# Fitting a nanobody to a bacterial oxidase-like domain

A surface that mixes exposed leucines with charged side chains poses a chemical problem: a binder has to cover the greasy parts without leaving the neighbouring charges buried and unpaired. The site considered here, on a bacterial pyridoxamine 5'-phosphate oxidase putative domain-containing protein, was of this kind, and the binder was a 122-residue nanobody.

Target sequence: MASPSDRFRQIISYALVTGRDAHGKPTLGAVTSARARVQPSRRLIRDAGGNEHLASHVIYTDAPLTLLHRLWLPGEDTSDFNRARRPVAVDELVDGAGMVRFRKVWL

Starting nanobody: EVQLVESGGRLVRTGGSLRLSCAASGRTFSIKEMGWFRQAPGKEREVVAAIQWYSPITWHADFVKGRFTISRDNAKNTVYLQMNSLKPEDTAVYYCAAVALPDDSDELEDYWGQGTQVTVSS

A model of the two together, with the target as the first chain:
């Protein structure tokens, strides 16, 4: 049985928010790359707290992304922290065998 | 909008246990996720654990290897970090963070506490 990660053929980059600078802007830690499947979306999604978000993308990845991360889509300039994207919702999924865990991340 | 106050940091011996608390106040109904970070002198701040506020999803850094467990009590707007089998390498200031939706915005923001010192002696 093919693992869902066999379909992760794109590369995203991500970094953890580490604090705020003197001007109130987020600071970011080291940039890391991960394999992912990135799909455009125009779906209204509802997070676990009941708030609605209009998602522009859905991302499937093994990377341990949380709402405290920022990420860049394939091909984006990782030196441009102003264009880093914040996840609006994260779900954890397992394969049909229940063995492989991965994240479904909405932007 | 959201204020965070950490507590529970103190001096403990190697092998000991400690429970940190972080109480949120203000616009707490808007919280989506909370987490614990730490920063040792001369090192970069690093994430320890995170927990979604309205789902059971948690995350723990590999370096804690099941020694630390994040949990929450939504009724008290409080997140906890249970720290077991403490090592001198765990000595750091531990910070609480929250991801929340501000009253006058449709964009999530991060909020930080002031930190609590944990010192693990030999």

Residues are numbered sequentially along each chain, not by an antibody scheme. All structures and outcomes below were computed, and none was confirmed by experiment.

In the starting model, the binder's Phe37, Val47 and Val99 together covered target Leu16, Leu67 and Leu68. Binder Glu109 and Asp110 faced target Arg20, Arg70 and Arg86, while binder Lys32 paired with target Asp47. This nanobody served as the first lead.

Design 1. The combination of Glu33Phe, Tyr54Gln and Asp110Glu was predicted to be neutral, leaving the lead unchanged. In CDR1, Phe33 traded hydrogen bonds with target Thr66 and the Leu67 backbone for packing against both residues and Leu68. In CDR2, Gln54 let go of target Ala48 and Gly49. The pose shifted, but Glu110 in CDR3 kept the salt bridges to target Arg70 and Arg86. Gains and losses may have cancelled.

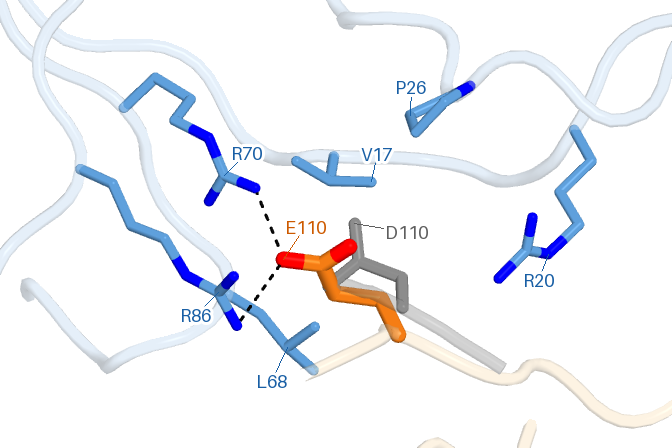
Asp110Glu, with the old side chain in gray, the new one in orange, and target residues including Leu68, Arg70 and Arg86 in blue. Here and below, any dashes link polar atoms that lie close in one sampled model; the discussion ignores those that don't recur across predictions.

Design 2. Leu101His, in CDR3, was predicted to be harmless but brought no gain and was not kept. Both side chains only grazed target Asn51, so there was probably little interaction to alter.

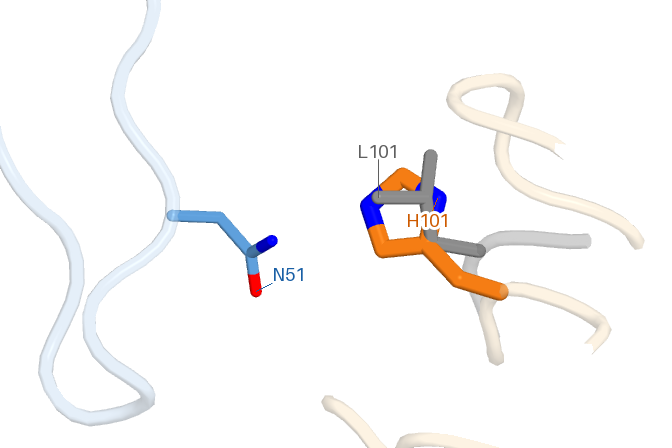
Leu101His beside target Asn51.

Design 3. With Met34Tyr, Tyr54Asn and Leu108Asp, the nanobody underperformed the current lead in silico. Binder position 34 had no stable target contact in either form. Asn54 exchanged packing for a hydrogen bond to the target's Ala48 backbone, and Asp108 formed a salt bridge with target Arg86. However, the pose moved and binder Asp110 paired with target Arg20 while losing Arg70. The added acid may have rearranged the charge network, though its effect was not isolated.

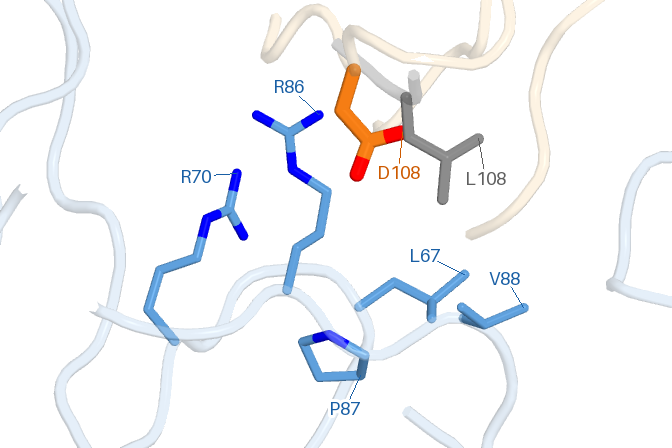
Leu108Asp with target Leu67, Arg70 and Arg86.

Design 4. The single substitution Lys32Asn was predicted to be severely damaging. This CDR1 lysine had made a salt bridge with target Asp47 and had both hydrogen-bonded to and rested against target Asn51. Asparagine is shorter and uncharged, which plausibly explains the loss, but the variant could not be placed reliably on the target.

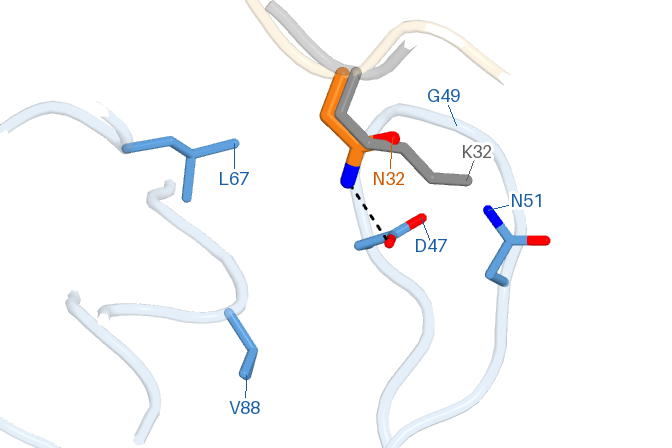
Lys32Asn with target Asp47, Gly49 and Asn51.

Design 5. Tyr54Arg was predicted to be tolerated, and the current lead stood. The tyrosine had lain against target Ala48 and Gly49, whereas arginine only brushed them. Together with small contact changes elsewhere, this made little difference, suggesting that the aromatic ring was dispensable.

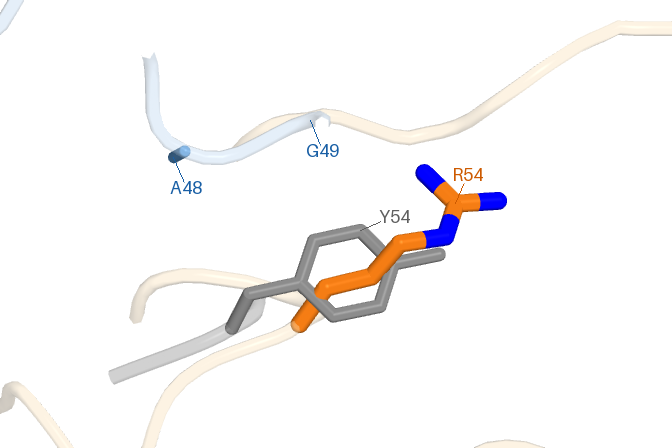
Tyr54Arg beside target Ala48 and Gly49.

Design 6. Glu33Asp was predicted to be deleterious. The glutamate had hydrogen-bonded to target Thr66 and the backbone of Leu67. Aspartate carries the same charge on a chain one carbon shorter, so it may have lacked the reach, although no dependable pose emerged to show this.

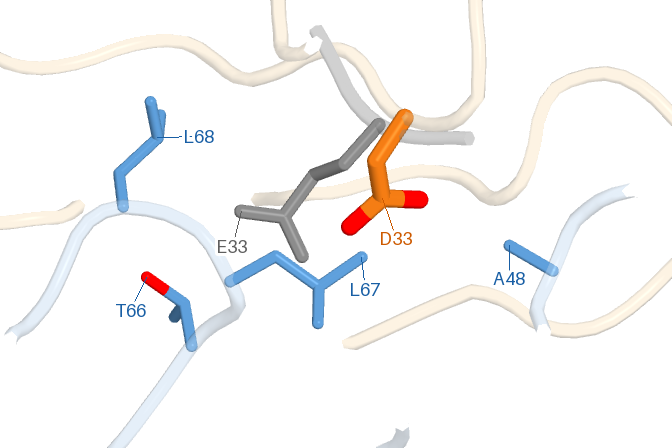
Glu33Asp with target Thr66, Leu67 and Leu68.

Design 7. Trp59Leu, in CDR2, outperformed the current lead in silico by a wide margin and replaced it. Tryptophan had rested on target Pro64 and Thr66; leucine kept Pro64 and met target Arg103 instead. Binder Glu44 gained packing and a hydrogen bond at target Ala30, while a few contacts lapsed, including the bond from binder Glu33 to target Thr66. The smaller hydrophobic side chain may have let the whole binding face settle more comfortably.

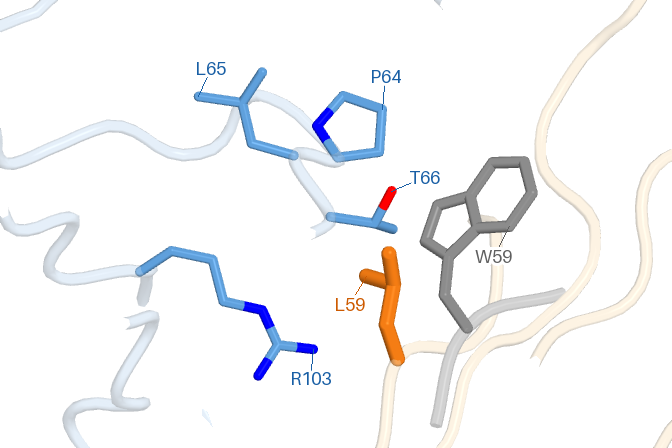
Trp59Leu with target Pro64, Thr66 and Arg103.

Design 8. Made on the Leu59 lead, Glu33His underperformed in silico. Histidine still lay against target Thr66 and Leu67 but lost the hydrogen bond to the Leu67 backbone. A carboxylate is a good partner for a backbone NH, and histidine apparently offered too little in exchange.

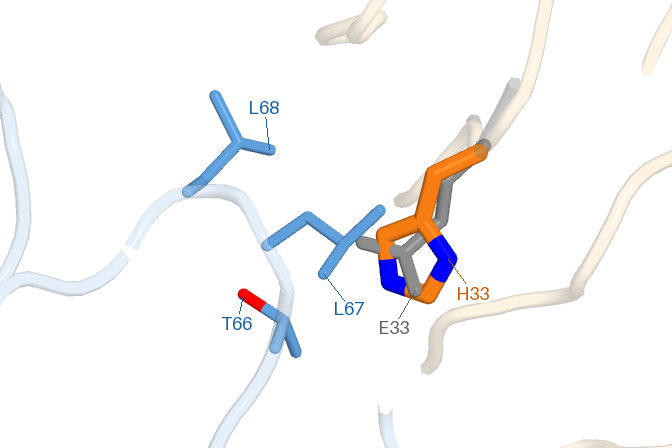
Glu33His with target Thr66, Leu67 and Leu68.

Design 9. Together, Glu33Trp, Ile57Arg and Val99Met were predicted to be very harmful. Trp33 extended its packing to target Leu68 but gave up the Leu67 backbone bond. Arg57 replaced packing on target Glu92 with a hydrogen bond to its backbone, and Met99 covered target Leu67 and Leu68 as valine had. Binder Gln52 lost its bond to target Val90, and binder Leu59 left target Pro64. Three larger side chains may have crowded the interface, but none can be blamed alone.

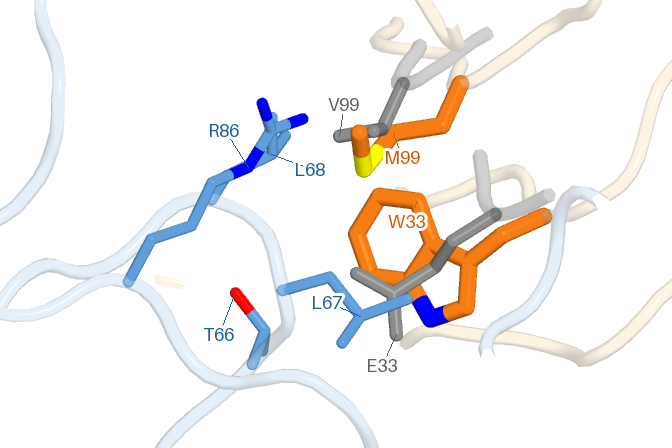
Glu33Trp and Val99Met with target Thr66, Leu67, Leu68 and Arg86.

Design 10. A design carrying Glu33Lys, Tyr54Phe and Glu109Thr greatly underperformed the current lead in silico. Its placement was too uncertain for new contacts to be read. In the lead, Tyr54 had touched target Ala48, and Glu109 had only skimmed target Arg20 and Arg86. Lys33 is a reasonable suspect, since its side chain cannot accept a hydrogen bond from target Leu67, but the other substitutions may have contributed.

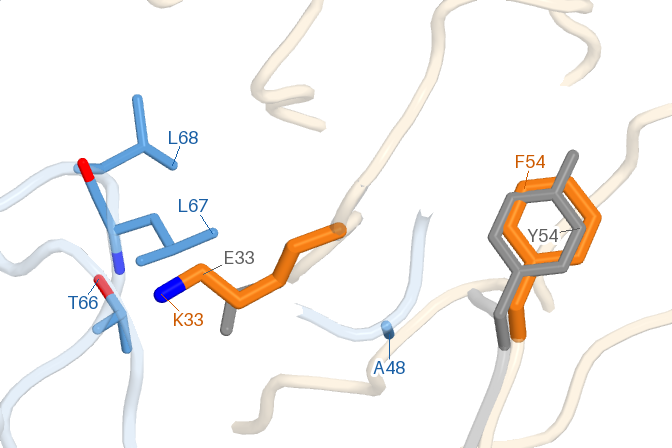
Glu33Lys and Tyr54Phe, laid onto the earlier design's pose, with target Ala48, Thr66, Leu67 and Leu68.

Design 11. The set of Tyr54Lys, Asp106Ser and Leu108Pro was predicted to be beneficial and was carried forward. Where tyrosine had simply leaned on target Ala48, Lys54 made a backbone-to-backbone hydrogen bond with it and lay along target Gly49 and Gly50. Binder position 106 remained without a lasting contact, and Pro108 kept the backbone bond to target Arg86 while losing the packing. A closer fit to the target's glycine-rich loop could explain the gain, though the three substitutions were not separated.

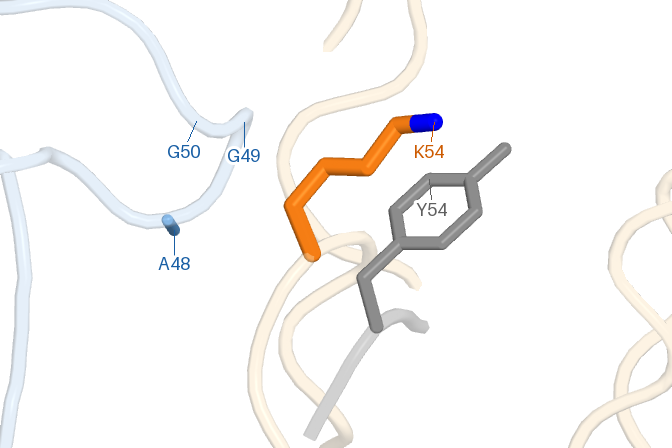
Tyr54Lys with target Ala48, Gly49 and Gly50.

Design 12. Ile57Gly, Leu101Asn and Pro108Leu were jointly predicted to be advantageous, and this design became the current lead. The restored Leu108 again packed against target Arg86. Gly57 dropped isoleucine's faint contacts with target Val90, Asp91 and Glu92, and position 101 stayed clear of the target. Binder Ser55 gained a hydrogen bond to the target's Asp47 backbone, while binder Lys32 lost its bond to target Asn51. Either the recovered packing or a more pliable CDR2 might have helped.

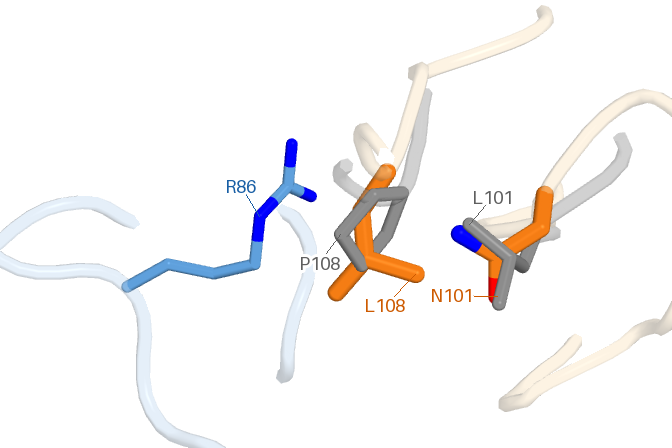
Pro108Leu and Leu101Asn with target Arg86.

Design 13. Combining Glu33Lys, Ala97Gly and Asp110Asn was predicted to be strongly deleterious. No trustworthy pose resulted, so only the old contacts offer clues. Glu33 had bonded to the target's Leu67 backbone, Ala97 had touched target Leu68, and Asp110 had bridged target Arg70 and Arg86. The substitutions removed the chemical groups behind all of these interactions, and any of them could have mattered.

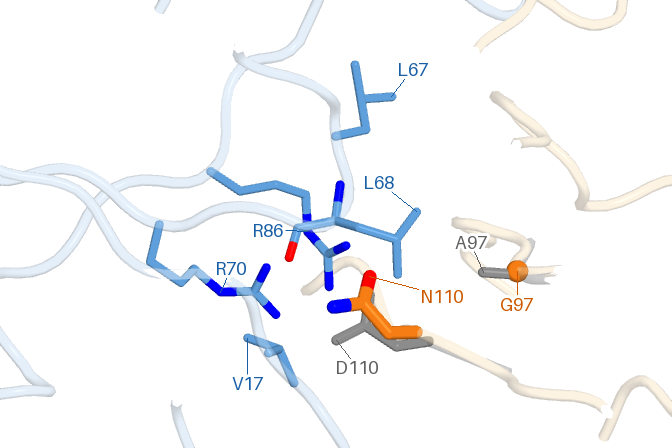
Asp110Asn and Ala97Gly, laid onto the earlier design's pose, with target Leu68, Arg70 and Arg86.

Design 14. On its own, Ala50Asn in CDR2 was predicted to be highly damaging. Both side chains contacted target Thr66, but with asparagine, binder Val47 lost that residue, and binder Trp53 and Lys54 lost their backbone bonds to target Ala48. A larger, polar group in a snug space probably nudged CDR2 away from the target loop.

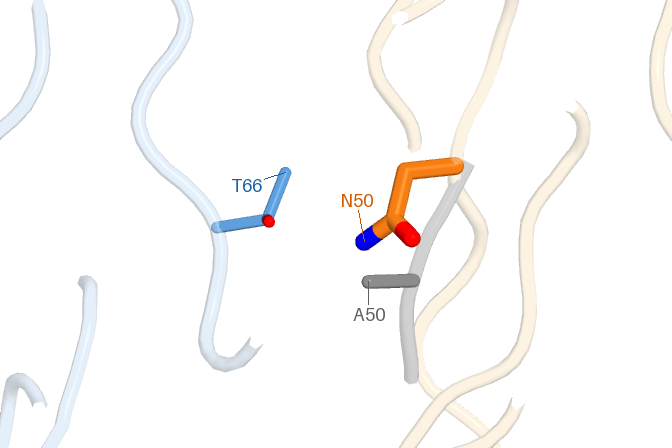
Ala50Asn beside target Thr66.

Design 15. The variant with Ile31Tyr, Lys54Arg and Ala97Phe underperformed badly in silico. Tyr31 lost isoleucine's slight touch on target Gly49, and Arg54 lay against target Ala48 without the backbone bond. Phe97 met target Leu68, as alanine had, but with far more bulk. The pose shifted, bringing binder Arg45 onto target Val17 and Thr18 and taking binder Phe37 off target Leu16. Crowding at position 97 is one possible cause.

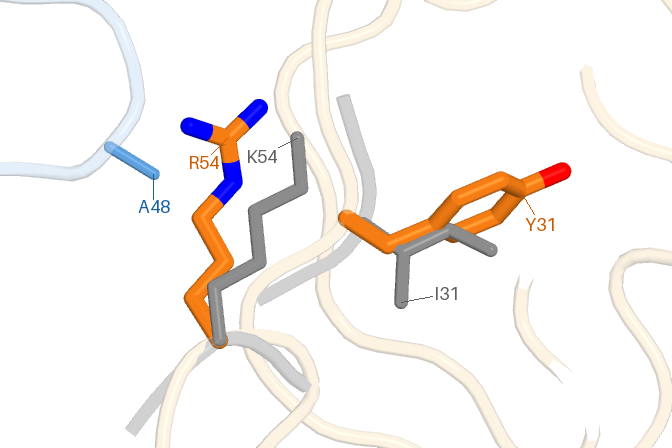
Lys54Arg and Ile31Tyr near target Ala48, with the old binder laid onto the new pose.

Design 16. Thr58Glu, Val99Pro and Asp110Thr, taken together, were predicted to be severely harmful. Binder position 58 still only grazed target Glu92, and Pro99 still covered target Leu67 and Leu68. Thr110 touched target Val17 and Leu68 but lost the salt bridges to Arg70 and Arg86. The missing charge is a likely contributor, although proline could also have strained CDR3.

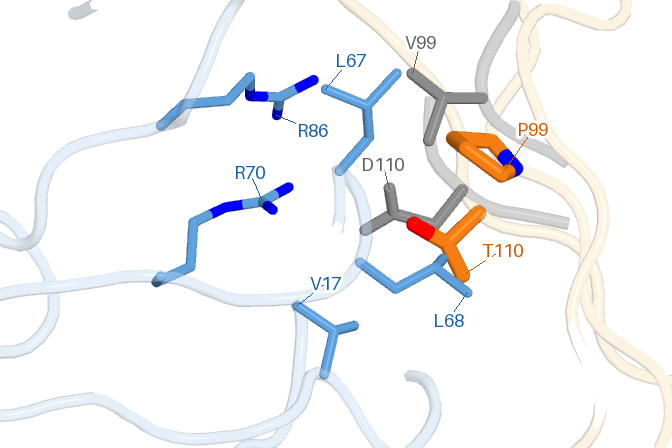
Asp110Thr and Val99Pro with target Leu67, Leu68, Arg70 and Arg86.

Design 17. Ile31Asn, in CDR1, underperformed the current lead in silico by a large margin. Isoleucine had scarcely reached target Gly49, and the variant had no reliable placement, so the contacts do not explain the result. The hydrophobic side chain may have supported the binder's own loop.

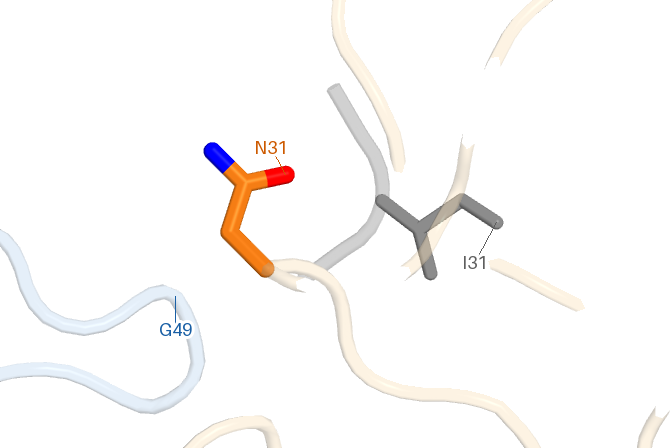
Ile31Asn, laid onto the earlier design's pose, near target Gly49.

The best design overall was design 12, which far outperformed the start in silico and had a confidently modelled interface. It carried Tyr54Lys, Ile57Gly, Trp59Leu, Leu101Asn and Asp106Ser, of which only Trp59Leu had been tested alone.

Final nanobody: EVQLVESGGRLVRTGGSLRLSCAASGRTFSIKEMGWFRQAPGKEREVVAAIQWKSPGTLHADFVKGRFTISRDNAKNTVYLQMNSLKPEDTAVYYCAAVANPDDSSELEDYWGQGTQVTVSS

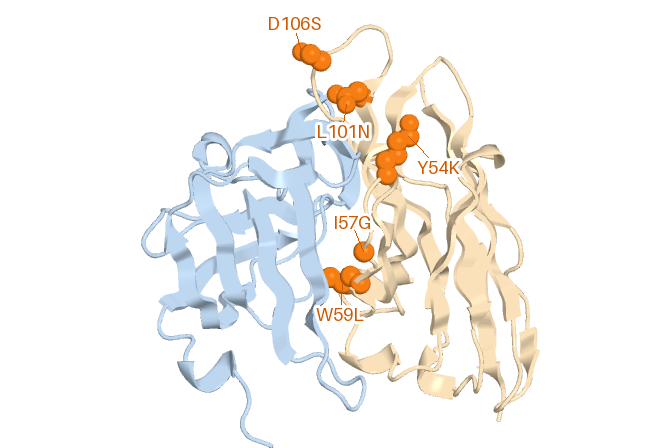
The whole final complex, with the target in pale blue, the binder in pale orange, and side chains that differ from the start as orange spheres.

For this target, the predictions favored a hydrophobic centre with well-placed acids beside it. Binder Phe37, Ala97, Val99 and Trp112 covered the patch formed by target Leu16, Leu67 and Leu68. An acid at binder position 110 paired with target Arg70 and Arg86, and both designs that removed it fared far worse, albeit with other substitutions present. Glutamate at binder position 33 reached the target's Leu67 backbone; aspartate and histidine were poorer there, and phenylalanine was tolerated in one combination.

In CDR2, the predictions favored leucine over tryptophan at position 59, against target Pro64 and Arg103, and a small alanine at position 50, against target Thr66. Binder residues 53 to 55 held target Ala48 through their backbones, so loop shape may have mattered more than a ring at position 54. The substitutions to avoid included asparagine at binder positions 31 and 50 and, at least in the starting nanobody, at 32. With less certainty, the predictions also argued against lysine at binder position 33 and against adding several bulky side chains at once.